Engineer: The target is a bacterial heme-binding protein: MALTLAEANRVVEAAIAKAGEMNIKISVAVCDAGGRLVAFNRMDGAFFAGGFGSQGKAIASAAFARPSGAIDPTRAIVQCIREAEGDHMIPSQGGMPIIRNGVIEGGCGVGGGTSEQDEECAQAGIAAL

The starting minibinder is: MEELYELLDELDKFPFDRYYRRNFRRMREFLKNNPDLDEEEKELFRAYLKSMLQYAKDEKKRR

Predicted structure:
């Protein structure tokens, strides 16, 4: 079953709730298995460049079905795929794959905190599913 | 390597637009030019192709 908008919105809201607990301001993006954006929110005061960061990390996590921080960006195949995807993919820490019953359904990416904080927020978002 | 080409063949069965068809062609070229990919690179490529295939299957179900 493909990830629904309602489910993506739950992920976004839970990630933002986690950011509030951590007293940080984030952008959070959820995409489907093909990297197409489903839901995105930017908290008031969040650094604007984190918006692109969140989307790129979500795409990377979905594409490789693993945390975006676990992707070595220097590998030739990673660069090949990034070029094919138009440089929208950001293989950097802060994104987590959405996998249910062994099936990749999408990715959740966060920007605006430290790399570790971003990843924690992404994980908290996905846990709400 | 054979599994990666089989995944690309499976993707060709879906109605992707010109942008993605070009991308899959580029990926076939990459495989031809890099016959000695290490296991990590094969795994990353496999994961990507499986994600695209899952996306294609999900889109088909929405029809």
């Amino acid at each position: 079953m493909a990830l629904t908008l309602a489910e993506a919105n739950r992920v976004v809201e839970a990630a933002i709730a986690k950011a509030g607990e951590m007293n940080i301001k984030i952008s959070v993006a959820v995409c489907d298995a093909g990297g197409r954006l489903v839901a995105f929110n930017r908290m008031d005061g969040a650094f604007f460049a984190g918006g692109f960061g969140s989307q790129g990390k979500a795409i990377a996590s979905a594409a490789f079905a693993r945390p975006s921080g676990a992707i070595d960006p220097t590998r030739a195949i990673v660069q090949c795929i990034r070029e094919a995807e138009g440089d929208h993919m950001i293989p950097s820490q802060g994104g987590m794959p959405i996998i249910r019953n062994g099936v990749i359904e999408g990715g959740c990416g966060v920007g605006g905190g430290t790399s570790e904080q971003d990843e924690e927020c992404a994980q908290a978002g996905i846990a709400a599913l | 390597m054979e599994e990666l080409y089989e995944l690309l063949d499976e993707l060709d069965k879906f109605p992707f637009d010109r942008y993605y068809r070009r991308n899959f062609r580029r990926m076939r070229e990459f495989l031809k030019n890099n016959p000695d990919l290490d296991e990590e690179e094969k795994e990353l490529f496999r994961a990507y192709l499986k994600s695209m295939l899952q996306y294609a299957k999900d889109e088909k179900k929405r029809r």

Analyst: The structures and outcomes here are computed rather than measured, so real binding may differ.

Engineer: Should the binder's Glu41 to Ser be considered a gain-of-binding change?

Analyst: No, it is predicted to be neutral. Glu41 forms a salt bridge with the target's Arg75 and rests against Arg75 and Ile77. Serine keeps only a hydrogen bond to Arg75, but the binder's Glu40 now leans on that arginine, which may compensate. The starting design remains the baseline.

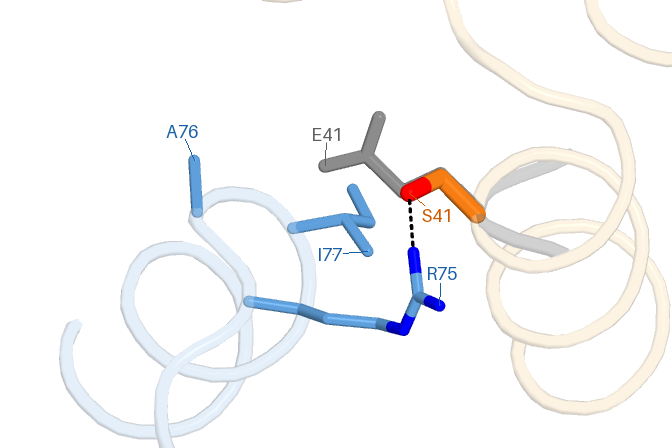
Glu41 to Ser, with the old side chain gray, the new one orange, and the target's Arg75, Ala76 and Ile77 blue. Dashes in these pictures mark polar contacts in a single prediction; the text follows the consensus of the predictions, so the two can differ.

Engineer: Tell me plainly whether Tyr19 to Gln helps or harms the binder.

Analyst: It helps predicted binding and enters the baseline. Tyrosine hydrogen-bonds to the target backbone at Ala84 and Gly86, whereas glutamine only grazes Ala84. Elsewhere, binder Met27 gains packing on target Ile81, and binder Glu41 bonds to the backbone of target Ala76. Removing the ring may let the helices settle better.

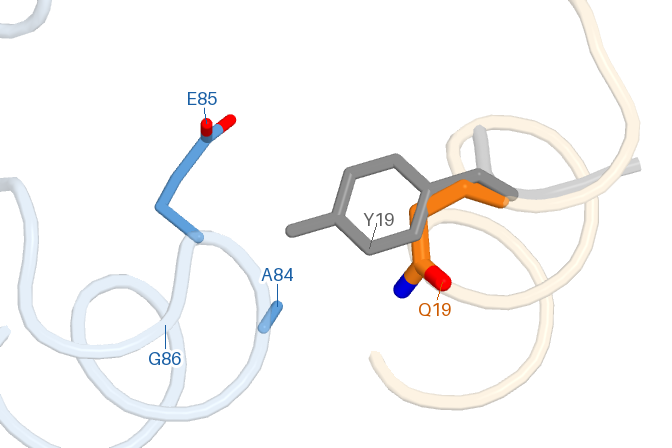
Tyr19 to Gln beside the target's Ala84, Glu85 and Gly86.

Engineer: If we introduce Tyr48 to Leu, should we expect the binder to improve?

Analyst: No, expect a large decline, so Tyr48 stays. Leucine keeps the backbone hydrogen bond to target Ala63 and the packing on Ala63, Phe64 and Ile81, but loses both packing and a hydrogen bond with Glu85. Binder Tyr20 also loses its bond to that glutamate. Hydrophobic contact alone seems insufficient here.

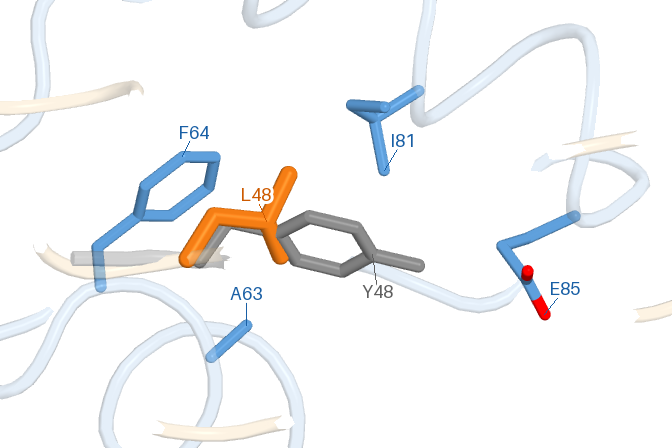
Tyr48 to Leu among the target's Ala63, Phe64, Ile81 and Glu85.

Engineer: What do you anticipate from Glu41 to Asp, Leu44 to Val and Phe45 to Ile together?

Analyst: Essentially no change in predicted binding, and the baseline stands. All three smaller side chains still reach target Ile77, and Asp41 preserves the salt bridge to target Arg75, which may explain the tolerance. Position 44 loses target Arg66, while binder Glu40 switches its salt bridge from Arg75 to Arg66.

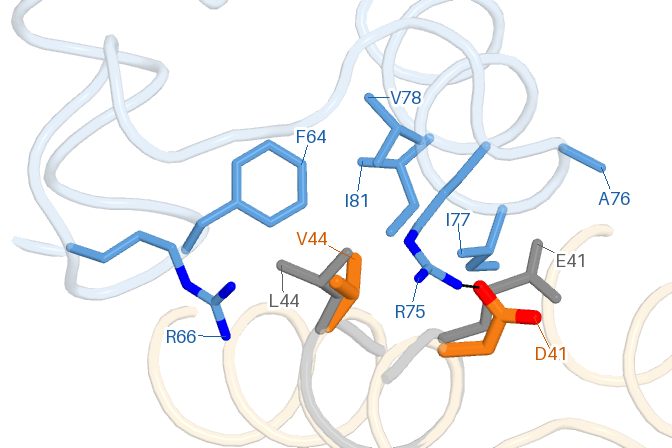
Leu44 to Val and Glu41 to Asp, with target residues including Phe64, Arg66, Arg75 and Ile77.

Engineer: After Arg26 to His and Gln54 to Met, how well does the binder bind?

Analyst: Less well, by prediction, so neither is kept. Histidine loses arginine's hydrogen bond to the backbone of target Glu83. Methionine covers the same target residues as glutamine: Ala33, Val103 and Ile104. The lost bond is a possible cause, but this step doesn't separate the changes.

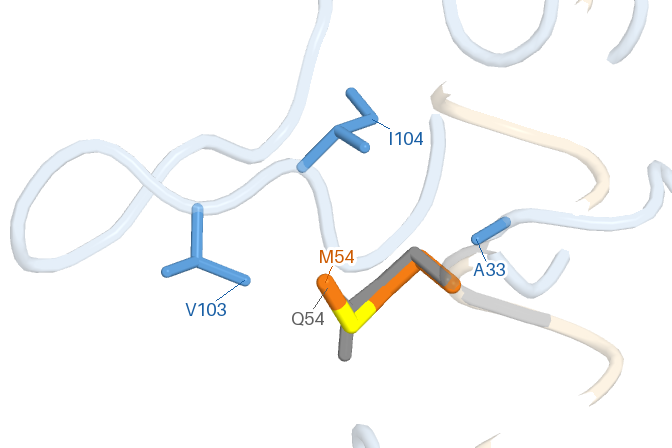
Gln54 to Met beside the target's Ala33, Val103 and Ile104.

Engineer: Does a variant with Met27 to Leu, Leu37 to Met and Leu44 to Tyr bind less or more avidly than the baseline?

Analyst: More avidly, as modelled, and all three carry forward. Tyr44 keeps leucine's contacts with target Phe64, Arg66 and Ile77, extends to Ile71, Arg75 and Val78, and hydrogen-bonds to the Asp72 backbone. A large ring with a polar tip plausibly suits this partly hydrophobic patch, though its contribution isn't isolated. Binder Leu27 only brushes target Ile81, where methionine packs, and position 37 has no stable target contact either way.

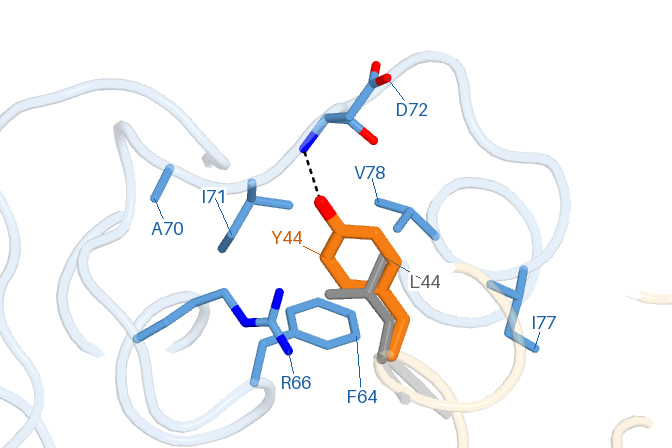
Leu44 to Tyr amid target residues including Phe64, Arg66, Ile71, Asp72 and Val78.

Engineer: Do Gln19 to Val, Frobenius aside, Phe30 to Ile and Glu43 to Gln amount to a gain in binding?

Analyst: No, a predicted loss, and they are dropped. Phe30 spans target Ala76, Ile77 and Cys80, while isoleucine reaches only Cys80. Positions 19 and 43 remain marginal contacts, and binder Asn23 lets go of target Ala84. Binder Leu27 picks up Ile77 and Cys80 on the target, perhaps too little to replace the ring.

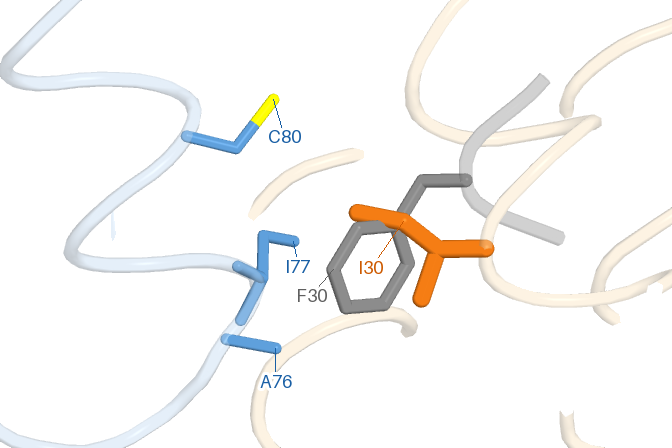
Phe30 to Ile beside the target's Ala76, Ile77 and Cys80.

Engineer: Do Phe24 to Leu, Glu43 to Ala and Phe45 to Leu help or harm?

Analyst: They harm predicted binding badly, so the baseline holds. The local contacts don't explain it: before and after, position 24 has no lasting target contact, 43 skims target Arg66, and 45 meets target Ile77. However, binder Met1 and Leu4 arrive on the target helix while binder Asn23 loses hold, suggesting a shift in fold or placement.

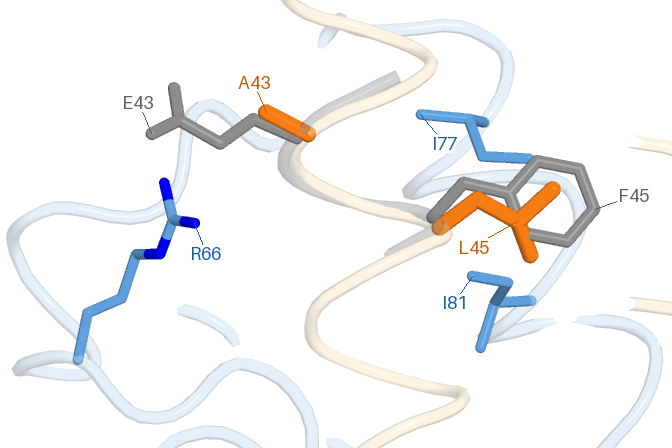
Phe45 to Leu and Glu43 to Ala, with the target's Arg66, Ile77 and Ile81.

Engineer: If we pair Phe45 to Leu with Lys50 to Leu, should the binder improve?

Analyst: Yes, improvement is expected, and both join the baseline. Leu45 retains the contact with target Ile77, and Leu50 lightly touches target Ile104, where lysine has no stable contact. That is little to explain a gain. It does suggest that Leu45 alone isn't behind the previous step's decline.

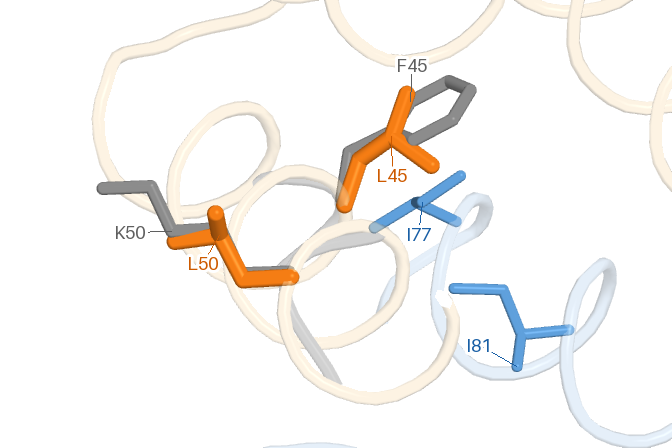
Phe45 to Leu and Lys50 to Leu, with the target's Ile77 and Ile81.

Engineer: What outcome would you anticipate for Tyr48 to Val?

Analyst: A steep predicted decline, so tyrosine remains. Valine keeps the backbone bond to target Ala63 and sits against Ala63, Phe64 and Ile81, but gives up Glu85 and Met89. Like leucine, it lacks the reach and hydroxyl to bond with that glutamate, a likely shared cause.

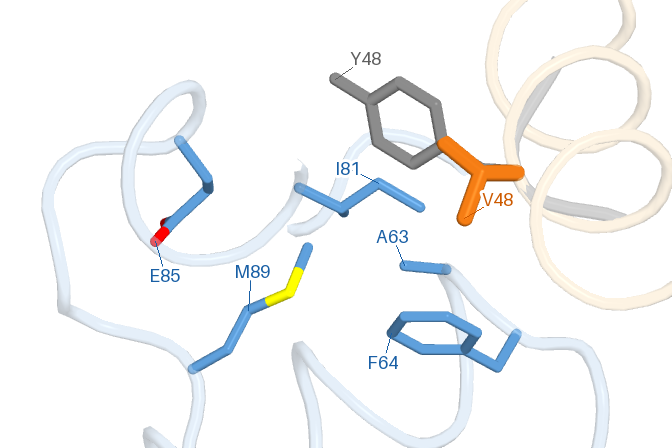
Tyr48 to Val among the target's Ala63, Phe64, Ile81, Glu85 and Met89.

Engineer: How well does it bind after Phe30 to Tyr, Glu40 to Asp and Tyr55 to Gln?

Analyst: Less well than before, the prediction says, and none is retained. Tyr30 gains a hydrogen bond to the backbone of target Ile77 but loses Ala76. Asp40 preserves the salt bridge to target Arg75. Gln55 keeps target Ala33 and Gly34 but loses Asp32 and Arg36. Reduced coverage at either aromatic site could be responsible.

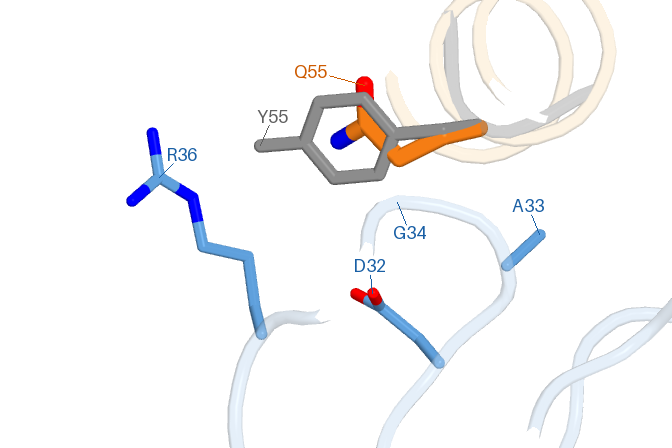
Tyr55 to Gln beside the target's Asp32, Ala33, Gly34 and Arg36.

Engineer: With Asp17 to Glu, Arg26 to Ile and Met52 to Gln, is binding weaker or stronger?

Analyst: It is computed to be stronger, making this the new baseline. The longer Glu17 reaches a salt bridge with target Arg36 that aspartate doesn't make. Gln52 keeps methionine's packing on target Gly34 and adds hydrogen bonds to its backbone and to Arg36. Ile26 gives up arginine's packing and its salt bridge to target Glu83, merely grazing Cys80. The new polar contacts may outweigh that loss.

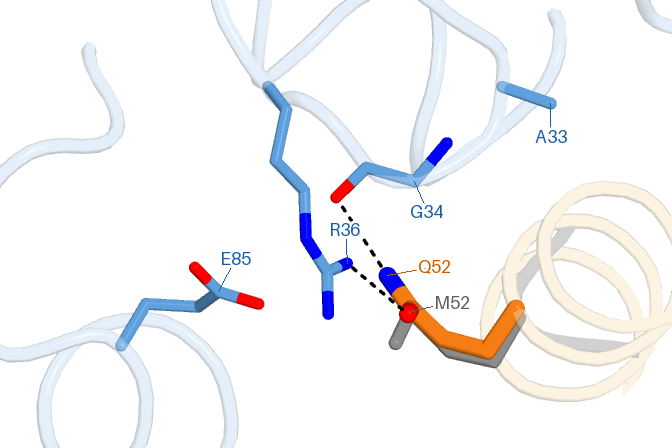
Met52 to Gln near the target's Ala33, Gly34, Arg36 and Glu85.

Engineer: Is Phe16 to Leu a gain-of-binding change?

Analyst: No, it is predicted to lose binding, so Phe16 stays. Phenylalanine only brushes target Arg36, and leucine makes no steady contact. Yet binder Gln52 loses its hydrogen bonds to target Gly34 and Arg36, so the ring may help position its neighbours.

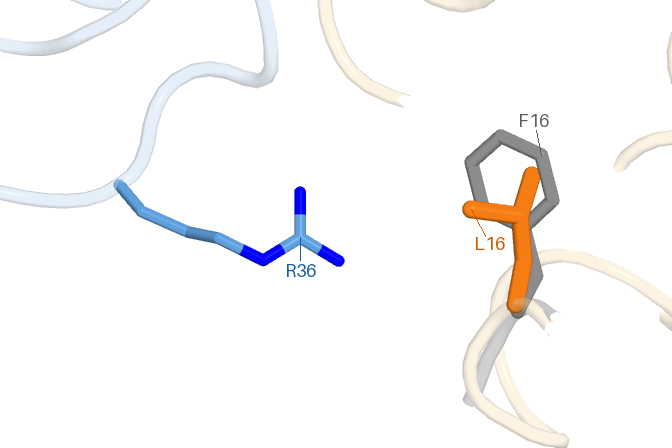
Phe16 to Leu near the target's Arg36.

Engineer: Plainly, does Asp38 to Glu help or harm?

Analyst: Neither, really, in the prediction, and Asp38 remains. Either acid forms a salt bridge from this binder loop to target Arg75, so charge seems to matter more than length.

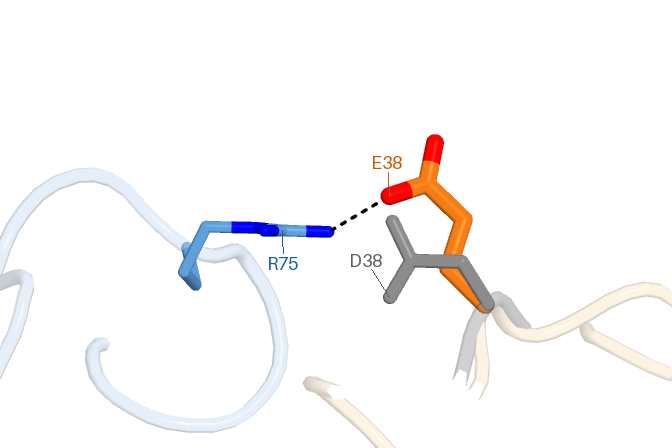
Asp38 to Glu beside the target's Arg75.

Engineer: Should we expect improvement from Gln19 to Tyr with Tyr20 to Asp?

Analyst: No, expect a decline, leaving the baseline as it is. Tyr19 keeps the bond to the backbone of target Ala84 and adds contact with Glu85. Asp20 trades tyrosine's packing on target Arg36 and Glu85, and its hydrogen bond to Glu85, for a salt bridge to Arg36. Binder Glu17 loses its own bridge there, so the acids may be competing.

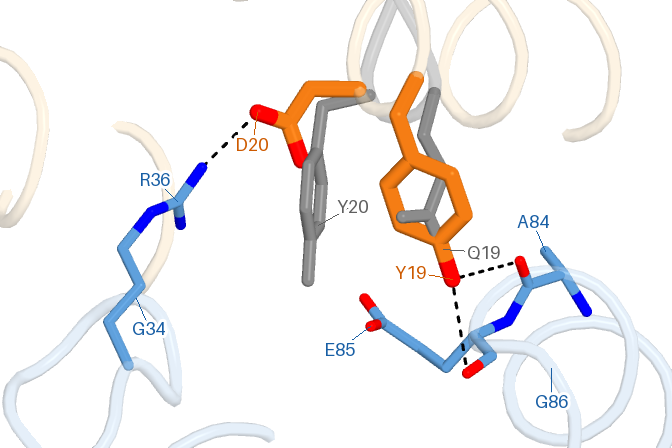
Gln19 to Tyr and Tyr20 to Asp, with target residues including Arg36, Ala84 and Glu85.

Engineer: What would you anticipate from Glu41 to Ser plus Tyr55 to Phe?

Analyst: Essentially no change in modelled binding, and neither is adopted. Ser41 again hydrogen-bonds to target Arg75, replacing glutamate's broader contacts. Phe55 covers target Asp32, Ala33, Gly34 and Arg36 just as tyrosine does, suggesting that the ring matters more than the hydroxyl here.

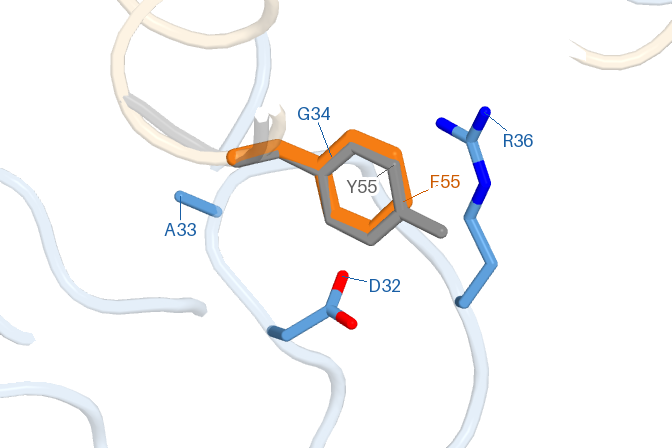
Tyr55 to Phe beside the target's Asp32, Ala33, Gly34 and Arg36.

Engineer: After Glu40 to Arg, Glu41 to Ile and Asp58 to Glu, how well does it bind?

Analyst: Far less well, as predicted, so these are set aside. Arg40 replaces a salt bridge to target Arg75 with a nearby like charge. Ile41 still touches target Ile77 but loses the backbone bonds to Ala76 and Ile77. Position 58 stays against target Ala2, while binder Ser51 loses its bonds to target Ala62 and Ala63. Repulsion and lost hydrogen bonds may both contribute.

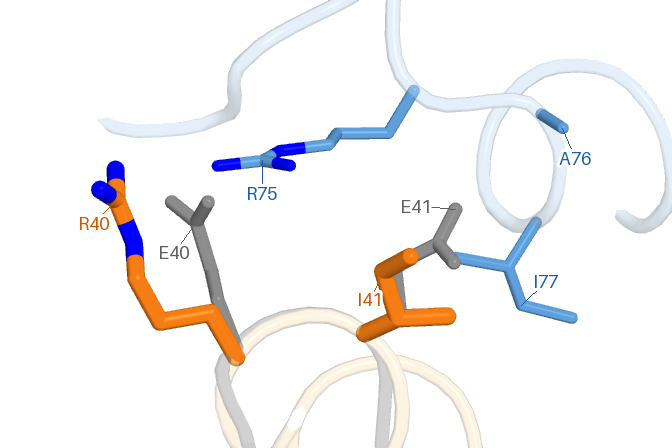
Glu41 to Ile and Glu40 to Arg beside the target's Arg75, Ala76 and Ile77.

Engineer: Would Asn23 to Leu, Tyr48 to Val and Ser51 to Thr make it bind less or more avidly?

Analyst: Much less avidly, by prediction, and the baseline is unchanged. Leu23 still rests on target Ala84, and Thr51 keeps serine's hydrogen bonds while adding target Ala33 and Ile104. Val48 loses the bonds to target Ala63 and Glu85, and binder Tyr20 also leaves that glutamate. Valine's large decline on its own makes it the likeliest cause.

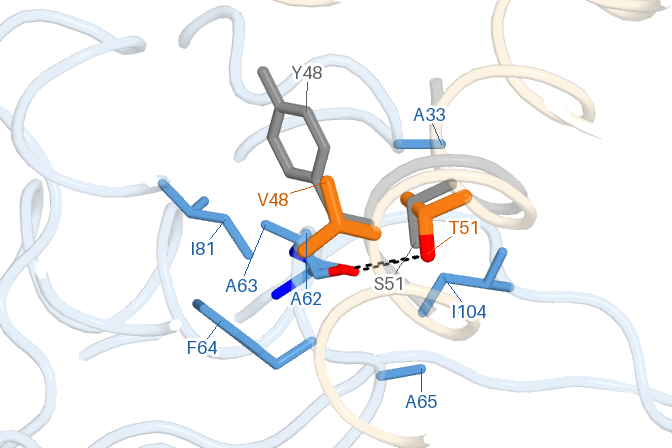
Ser51 to Thr and Tyr48 to Val, with target residues including Ala62, Ala63, Phe64 and Ile81.

Engineer: Which design comes out best overall?

Analyst: The current baseline, which is predicted to be far better than the start and has a confidently modelled interface. It carries Asp17 to Glu, Tyr19 to Gln, Arg26 to Ile, Met27 to Leu, Leu37 to Met, Leu44 to Tyr, Phe45 to Leu, Lys50 to Leu and Met52 to Gln.

Its sequence is: MEELYELLDELDKFPFERQYRRNFRILREFLKNNPDMDEEEKEYLRAYLLSQLQYAKDEKKRR

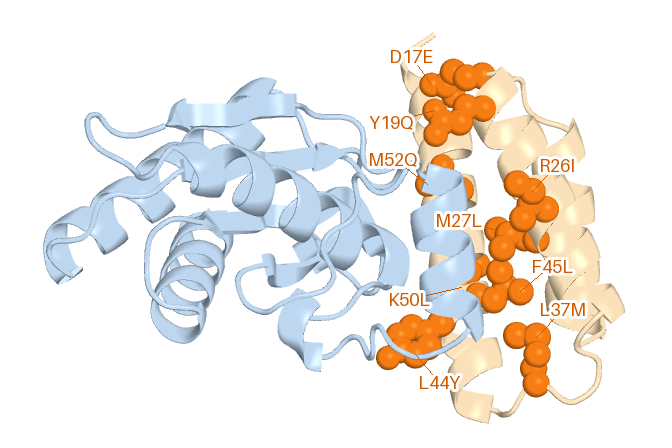
The final complex, with the target pale blue, the binder pale orange, and side chains that differ from the start as orange spheres.

Engineer: What does this target want from a binder?

Analyst: The predictions most clearly favor binder Tyr48, which packs against target Ile81 and hydrogen-bonds to Glu85. From grouped changes, and so less certainly, they favor Tyr44 between target Phe64 and Val78, Phe30 across target Ala76, Ile77 and Cys80, and an aromatic ring at 55 against the target's Asp32 to Arg36 stretch.

Around these, the favored designs place binder Glu17 and Gln52 at target Arg36, Tyr20 at target Glu85, Ser51 on the backbone of target Ala62 and Ala63, and acids at 38 and 40 near target Arg75. Binder position 41 tolerates smaller polar residues, 45 accepts aliphatic ones, and 19 does better with glutamine than tyrosine.

The predictions argue against aliphatic replacements for Tyr48 and, more tentatively, positive charge facing target Arg75. They also suggest caution in shrinking binder Phe16 or possibly Phe24, since a residue with little target contact may still support the interface.